Editing a minibinder against a Streptomyces MalT-like protein

The target is a MalT-like TPR region domain-containing protein from Streptomyces.

Target sequence: MLRSAYLSSLIHLPAGRPRAAQSAVDAALTRSPRTPKSEAGRLLCRTARVFALTGQGHLDRARADAEELRAESIGRGERWARTYTDCQLAVIALLQDQAAAASTHARSMLRGKRSIGDRYGLALGLDLLAAALAAEGAIEQAAAAPAAAEILRSSVGQPERGTPDARHVQARYRTRGSRSAGPGTPRGTDGPVRRHRIGRGASRPPGAGERGQLTRADP

Starting binder sequence: MNNEKKYKEAIETPLKGSPSLDDDFLDEAIVAQYVFNALYFNGKVDEKDIKEFLKYAREFKKKLK

Computed backbone of the complex, before any changes:
């Protein structure tokens, strides 16, 4: 019950059906009382619910649920789900124009992902940190984070969109003038890119729409 | 395209971060990690690929124990 609901959420959320994902996990959570045996399944379903609430724009509830989960995960020494609560807290903060909170959560995400060796999560966390730094006005630091994310993506294997020629072109644009001649003013090939997507894997973060005015070529 | 390397990395991350999860729910966490990785780098994931990954993960976990 908890397992099938969680797996259903992993299909619904990427397909852009957060309401269906929430319905599945809420039903399972209601029918599965809290016991030592159900604790892990409930943790997973509650994590999926945070993603579903975020995707629906129910940001205050998503934040409250994420903070509760994070505190419980810390109390258990559980780090994997905790880093996804950090991820969603950063996304929620960006959607609510709370740039300083977003950068705090992104840094916490990065520390957690590093501690468990999640190189894919590190790349995502660097993209979120870049969005948060740009929102704070720290443009030079924000420009550096996408380059670090690209290096990490390369280290986990060839990206599907990355060929040697494509990576050469990306490196050329990154070095050609993605930064200003002066501090704090990026001058990249196109300056801030037009759109940016953050956390696509967990949910589609429309708040990156404002960061989407800053994105390079992210979806 | 080394699927084995991608698979191993998706398996090892939840194992390291969630040592207290039982084996059944650890499998679900491993699938979730794989889904996140595929969505981030490929932009998509399908059910057939998830089922293949889950089968591999169960065999790989047996060898770790």
């Amino acid at each position: 019950m908890l397992r099938s609901a969680y797996l259903s959420s992993l299909i619904h959320l990427p397909a852009g059906r957060p309401r269906a994902a929430q319905s599945a996990v809420d039903a399972a959570l209601t029918r599965s009382p809290r016991t030592p045996k159900s604790e892990a399944g409930r943790l997973l379903c509650r994590t999926a619910r945070v993603f579903a609430l975020t995707g629906q724009g129910h940001l205050d509830r998503a934040r409250a649920d994420a903070e509760e989960l994070r505190a419980e995960s810390i109390g258990r020494g559980e780090r994997w789900a905790r880093t996804y609560t950090d991820c969603q807290l950063a996304v929620i903060a960006l959607l609510q124009d709370q740039a300083a909170a977003a950068s705090t959560h992104a840094r916490s995400m990065l520390r957690g992902k590093r501690s468990i060796g999640d190189r894919y999560g590190l790349a995502l966390g660097l993209d979120l940190l870049a969005a948060a730094l740009a929102a704070e006005g720290a443009i030079e630091q924000a420009a550096a984070a996408p380059a670090a994310a690209e290096i990490l993506r390369s280290s986990v294997g060839q990206p599907e969109r990355g060929t040697p020629d494509a990576r050469h072109v990306q490196a050329r644009y990154r070095t050609r003038g993605s930064r200003s001649a002066g501090p704090g003013t990026p001058r990249g090939t196109d300056g801030p890119v037009r759109r940016h997507r953050i956390g696509r894997g967990a949910s589609r973060p429309p708040g990156a729409g404002e960061r989407g005015q800053l994105t390079r070529a992210d979806p | 395209m080394n699927n084995e390397k991608k698979y191993k990395e998706a398996i090892e991350t939840p194992l390291k971060g969630s040592p207290s999860l039982d084996d059944d729910f650890l499998d679900e966490a491993i699938v979730a990690q794989y889904v996140f990785n595929a969505l981030y780098f490929n932009g998509k994931v399908d059910e057939k690929d998830i089922k293949e990954f889950l089968k591999y993960a169960r065999e790989f976990k047996k060898k770790l124990k």

All structures and binding outcomes here are computed estimates, and none has been measured.

Would you expect K5E/D24G/A29P to destabilise the binder–target complex? Yes, it is likely much less stable, so the starting design remains the current lead. K5E should relieve repulsion from target R119, and binder D24 only grazes target R3. A29P, however, puts proline in a helix where alanine rests against target W80. Helix disruption is plausible, but the variant cannot be placed reliably.

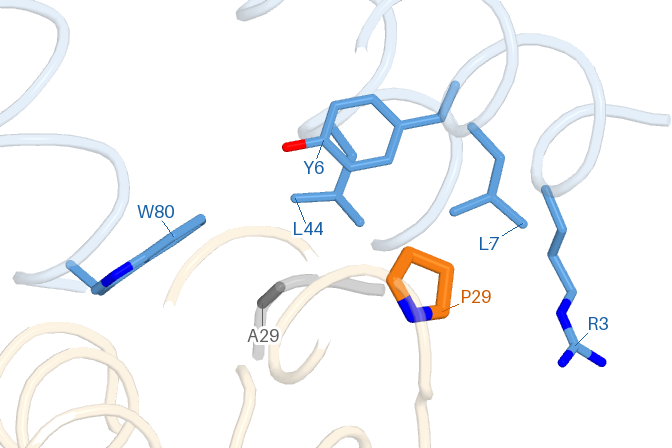
A29P overlaid on the earlier pose, with the old side chain gray, the new one orange and target residues, including L44 and W80, blue. Throughout, dashed lines are the polar contacts of just the one model drawn; the text goes by what most predictions agree on, which may be fewer bonds.

Does T13H/V35N/F36L reduce the binder's affinity for the target? Yes, predicted affinity falls sharply. In the current lead, T13 meets target I116 and D118, V35 brushes target L10 and P14, and F36 lies against target F51 and Y84. Losing that aromatic contact may matter, though the variant has no dependable pose to check.

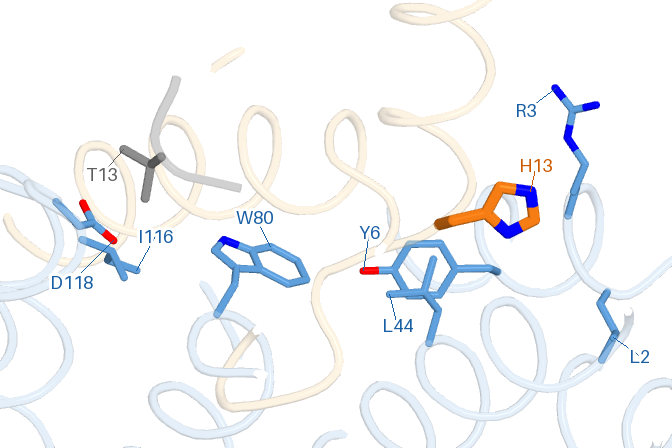
T13H overlaid on the earlier pose, with target W80, I116 and D118.

Does T13I/A32G/Q33F compromise binding? No, predicted binding is about the same, and the edits are not kept. Binder I13 adds contact with target G117, while G32 gives up most of alanine's packing. Binder F33 trades hydrogen bonds to target W80, Y84 and D118 for packing against W80, D118 and Y120. Gains and losses may cancel.

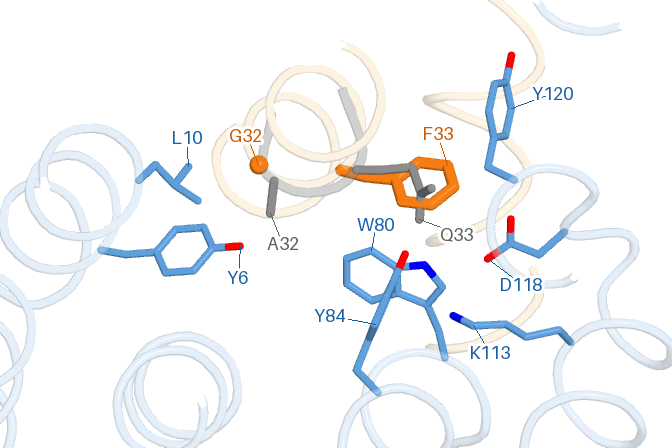
Q33F and A32G, with target Y6, W80, Y84, D118 and Y120.

If T13I/F36Y/F41E were made, would binding suffer? No, predicted binding improves greatly, and this variant becomes the current lead. Binder I13 again reaches target G117, and Y36 keeps target Y84 while exchanging F51 for L10. Binder E41 hydrogen-bonds to target Y120, whose hydroxyl may suit a polar partner better than the old phenylalanine. As the pose shifts, binder E28 also gains hydrogen bonds to target Y6. No single edit can take the credit.

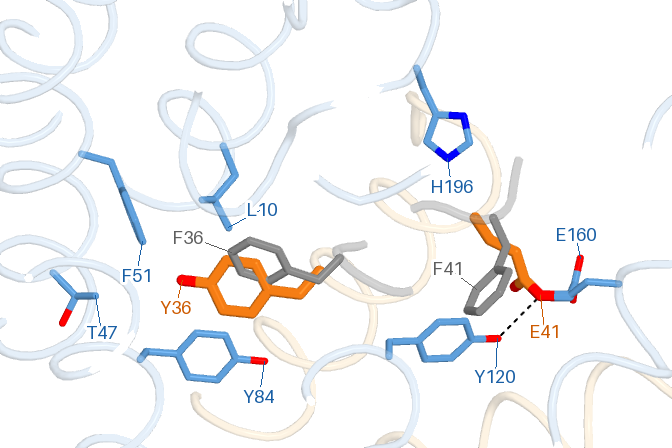
F41E and F36Y, with target L10, F51, Y84 and Y120.

Would you expect F25W/Y40R/V45E to destabilise the complex? Yes, it is likely destabilised severely, and the binder sits differently. Its bulkier W25 leaves target E78 and W80 for the area around L2 and R3. Binder R40 abandons tyrosine's contacts with target Y120 and A123 for P14 and R216, and binder position 45 skims target R216 instead of I11. Losing the aromatic fit at 25 or 40 may drive the move.

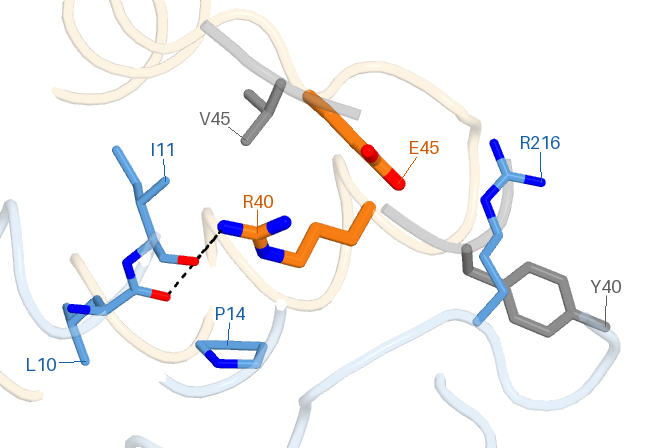
Y40R and V45E, with the old binder overlaid on the new pose and target I11, P14 and R216.

Does I11L/Y36F/E41F reduce affinity? Yes, the predicted drop is large. Binder position 11 has no lasting target contact either way. The restored binder F36 keeps target Y84 but loses L10, and F41 touches target Y120 without the hydrogen bond. This suggests that binder Y36, E41 or both matter, although I11L could act indirectly.

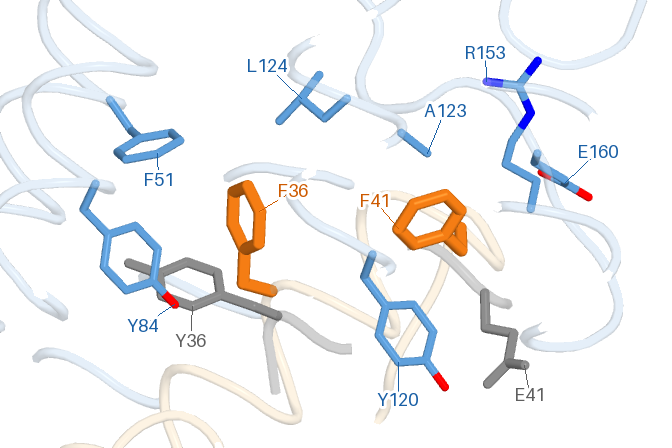
Y36F and E41F, with target F51, Y84 and Y120.

Does P14Q/A29L/Y36Q compromise binding? Yes, binding is predicted to weaken. Binder Q14 still touches target W80, but the larger L29 leaves that ring for target L44 and E78. Binder Q36 replaces packing against target L10 and Y84 with hydrogen bonds to Y6 and Y84, which may not repay the lost aromatic surface.

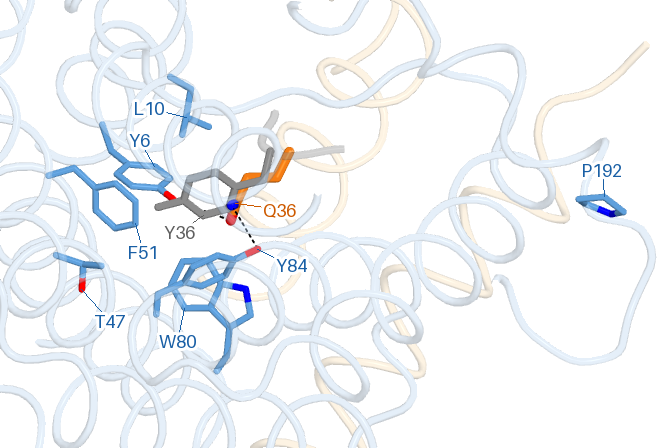
Y36Q, with target Y6, L10 and Y84.

If I13F were made, would binding suffer? Yes, predicted binding suffers badly. Phenylalanine meets the same target residues as isoleucine, I116, G117 and D118. Yet binder F25 loses target W80, and binder E28 loses its hydrogen bonds to target Y6. The ring may be too bulky here, displacing other parts of the interface.

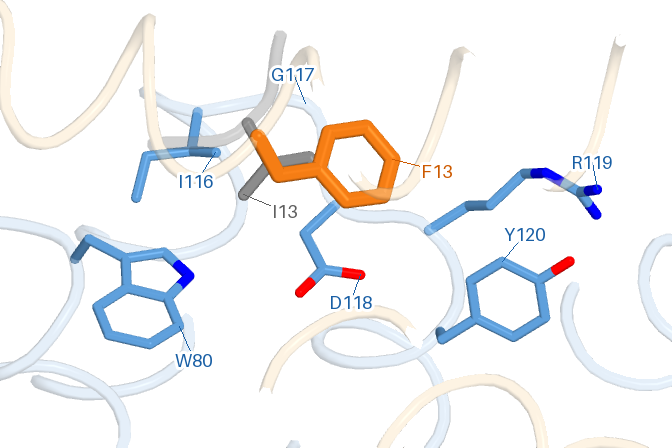
I13F, with target I116, G117 and D118.

Would you expect E28L to destabilise the complex? Yes, it is likely far less stable, and no reliable arrangement emerges. Binder E28 forms a salt bridge with target R3 and hydrogen bonds with target Y6. Leucine's side chain offers neither charge nor polar groups, so this lone edit suggests that the glutamate is an anchor.

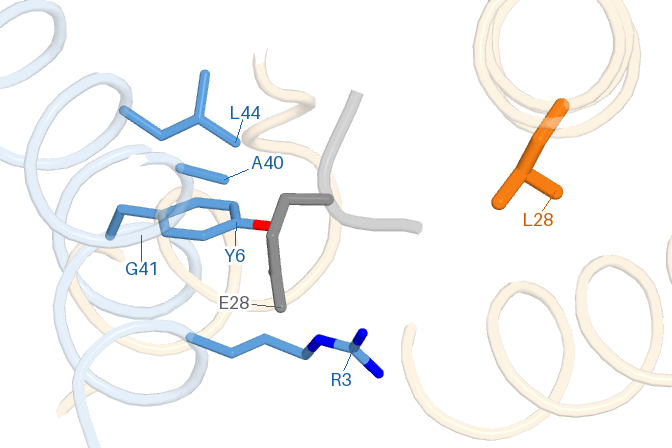
E28L overlaid on the earlier pose, with target R3 and Y6.

Does E9K/A32G/N37D reduce affinity? No, it raises predicted affinity, and this variant becomes the current lead. Local contacts do not explain why: binder K9 loses the salt bridge to target R119, G32 loosens contact with target L44 and W80, and D37 keeps target Y120 but brings a like charge near D118. The shifted pose may compensate, as binder P19 meets target G77 and E78, and binder D23 forms a salt bridge with target R76.

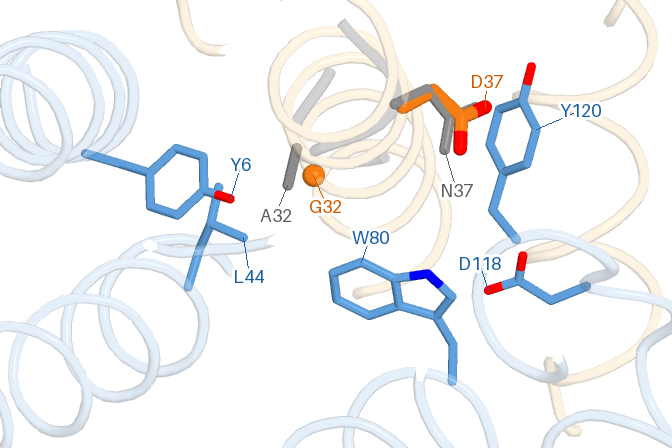
A32G and N37D, with target L44, W80, D118 and Y120.

Does F25Y/V45I/Y56F compromise binding? Yes, modelled binding is weaker. Binder Y25 gains a hydrogen bond to target E78 but loses phenylalanine's contacts with L43, W80 and A81, so a hydroxyl may suit this largely nonpolar patch poorly. Binder I45 settles against target P14, whereas valine only brushes L10 and I11. Binder position 56 stays off the interface.

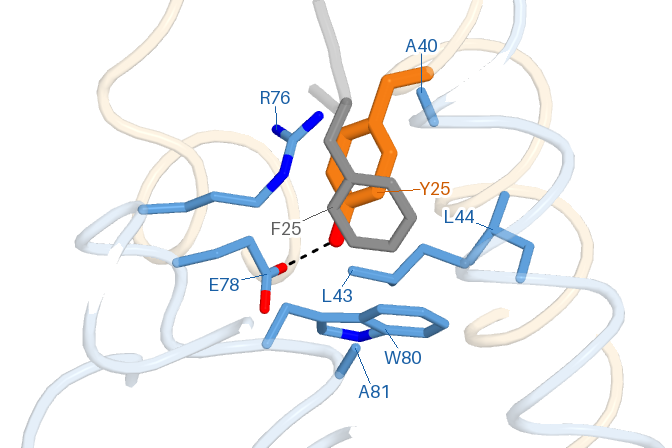
F25Y, with target A40, L43, L44, E78 and W80.

If S20N/F25Y/V45I were made, would binding suffer? Yes, it is predicted to suffer greatly. Binder N20 grazes target R76, where serine has no steady partner, and binder I45 again meets target P14. Binder Y25 now slides from target E78 and W80 toward R3 and G41, and binder D23 loses its salt bridge. Tyrosine is again suspect, but its effect is not isolated.

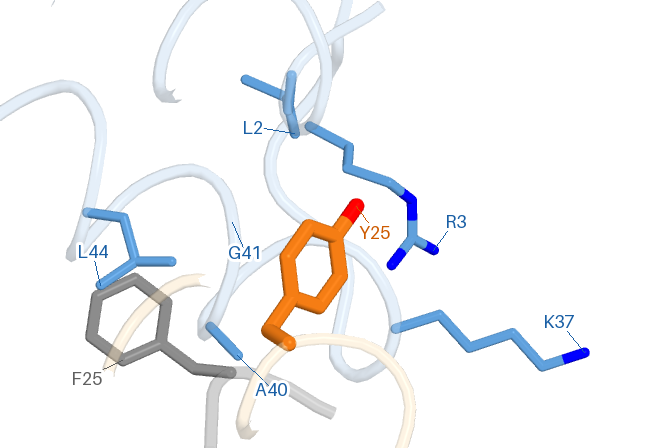
F25Y, with the old binder overlaid on the new pose and target R3, A40, G41 and L44.

Would you expect K16W/F25Y/Y40N to destabilise the complex? Yes, a large loss of stability is likely. In the current lead, K16 touches target I116 and has a backbone hydrogen bond with R79, F25 covers the patch around target L44, and Y40 lies against target Y120, R153 and Q158, a span asparagine probably cannot match. Without a trustworthy pose, the cause stays open.

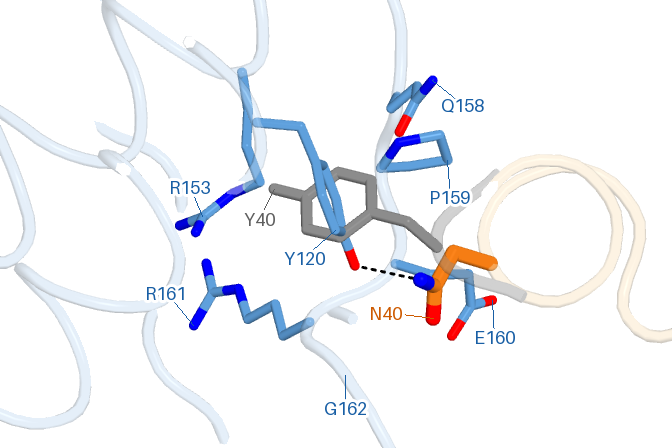
Y40N, with target Y120, R153 and Q158.

Does G43D reduce affinity? Yes, predicted affinity is much lower. This binder loop glycine lightly touches target P14, while aspartate skims target R200 in a shifted pose. Such faint contacts explain little, and the loop may instead need glycine's backbone freedom.

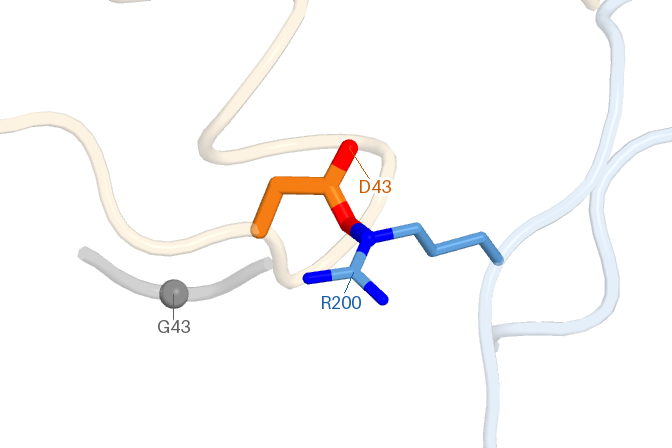
G43D, with the old binder overlaid on the new pose and target R200.

Does the binder edit P14V compromise binding? It doesn't; it strengthens predicted binding and is kept. Valine rests against target W80 as proline does, and may let the binder's first helix settle better. Binder G17 gains a backbone hydrogen bond with target W80 and binder S18 bonds to target E78, while binder P19 and D23 lose contacts. The same exchange accompanies G43D, so it cannot alone explain the gain.

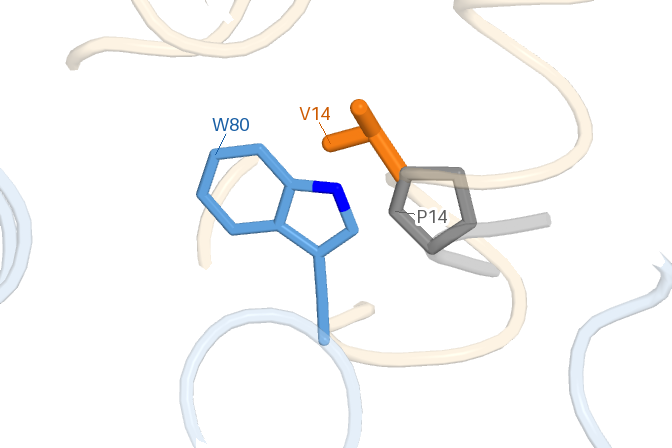
P14V, with target W80.

The best design carries E9K/T13I/P14V/A32G/F36Y/N37D/F41E and is predicted to bind far better than the start, with a confidently modelled interface.

Final sequence: MNNEKKYKKAIEIVLKGSPSLDDDFLDEAIVGQYVYDALYENGKVDEKDIKEFLKYAREFKKKLK

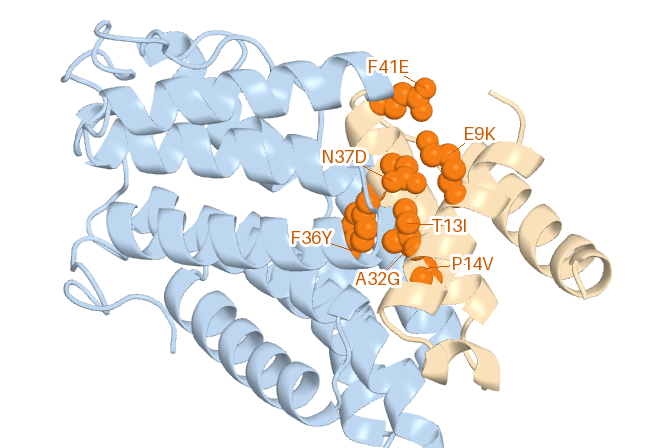
The whole final complex, with the target pale blue, the binder pale orange and side chains that differ from the start as orange spheres.

The predictions favor a binder that surrounds target W80 with compact nonpolar side chains, valine at 14 and alanine at 29, and sets isoleucine at 13 against target I116. They favor phenylalanine at 25 on target A40 and L44, and tyrosines at 36 and 40 against target Y84 and Y120, though that evidence comes from combined edits. Binder glutamates supply polar anchors, E28 for target R3 and probably E41 for target Y120, while the backbone of binder G17 pairs with target R79 and W80. The predictions argue most directly against phenylalanine at binder position 13, leucine at 28 and aspartate at 43, and more tentatively against enlarging 25, putting proline or leucine at 29, or removing the rings at 36 and 40.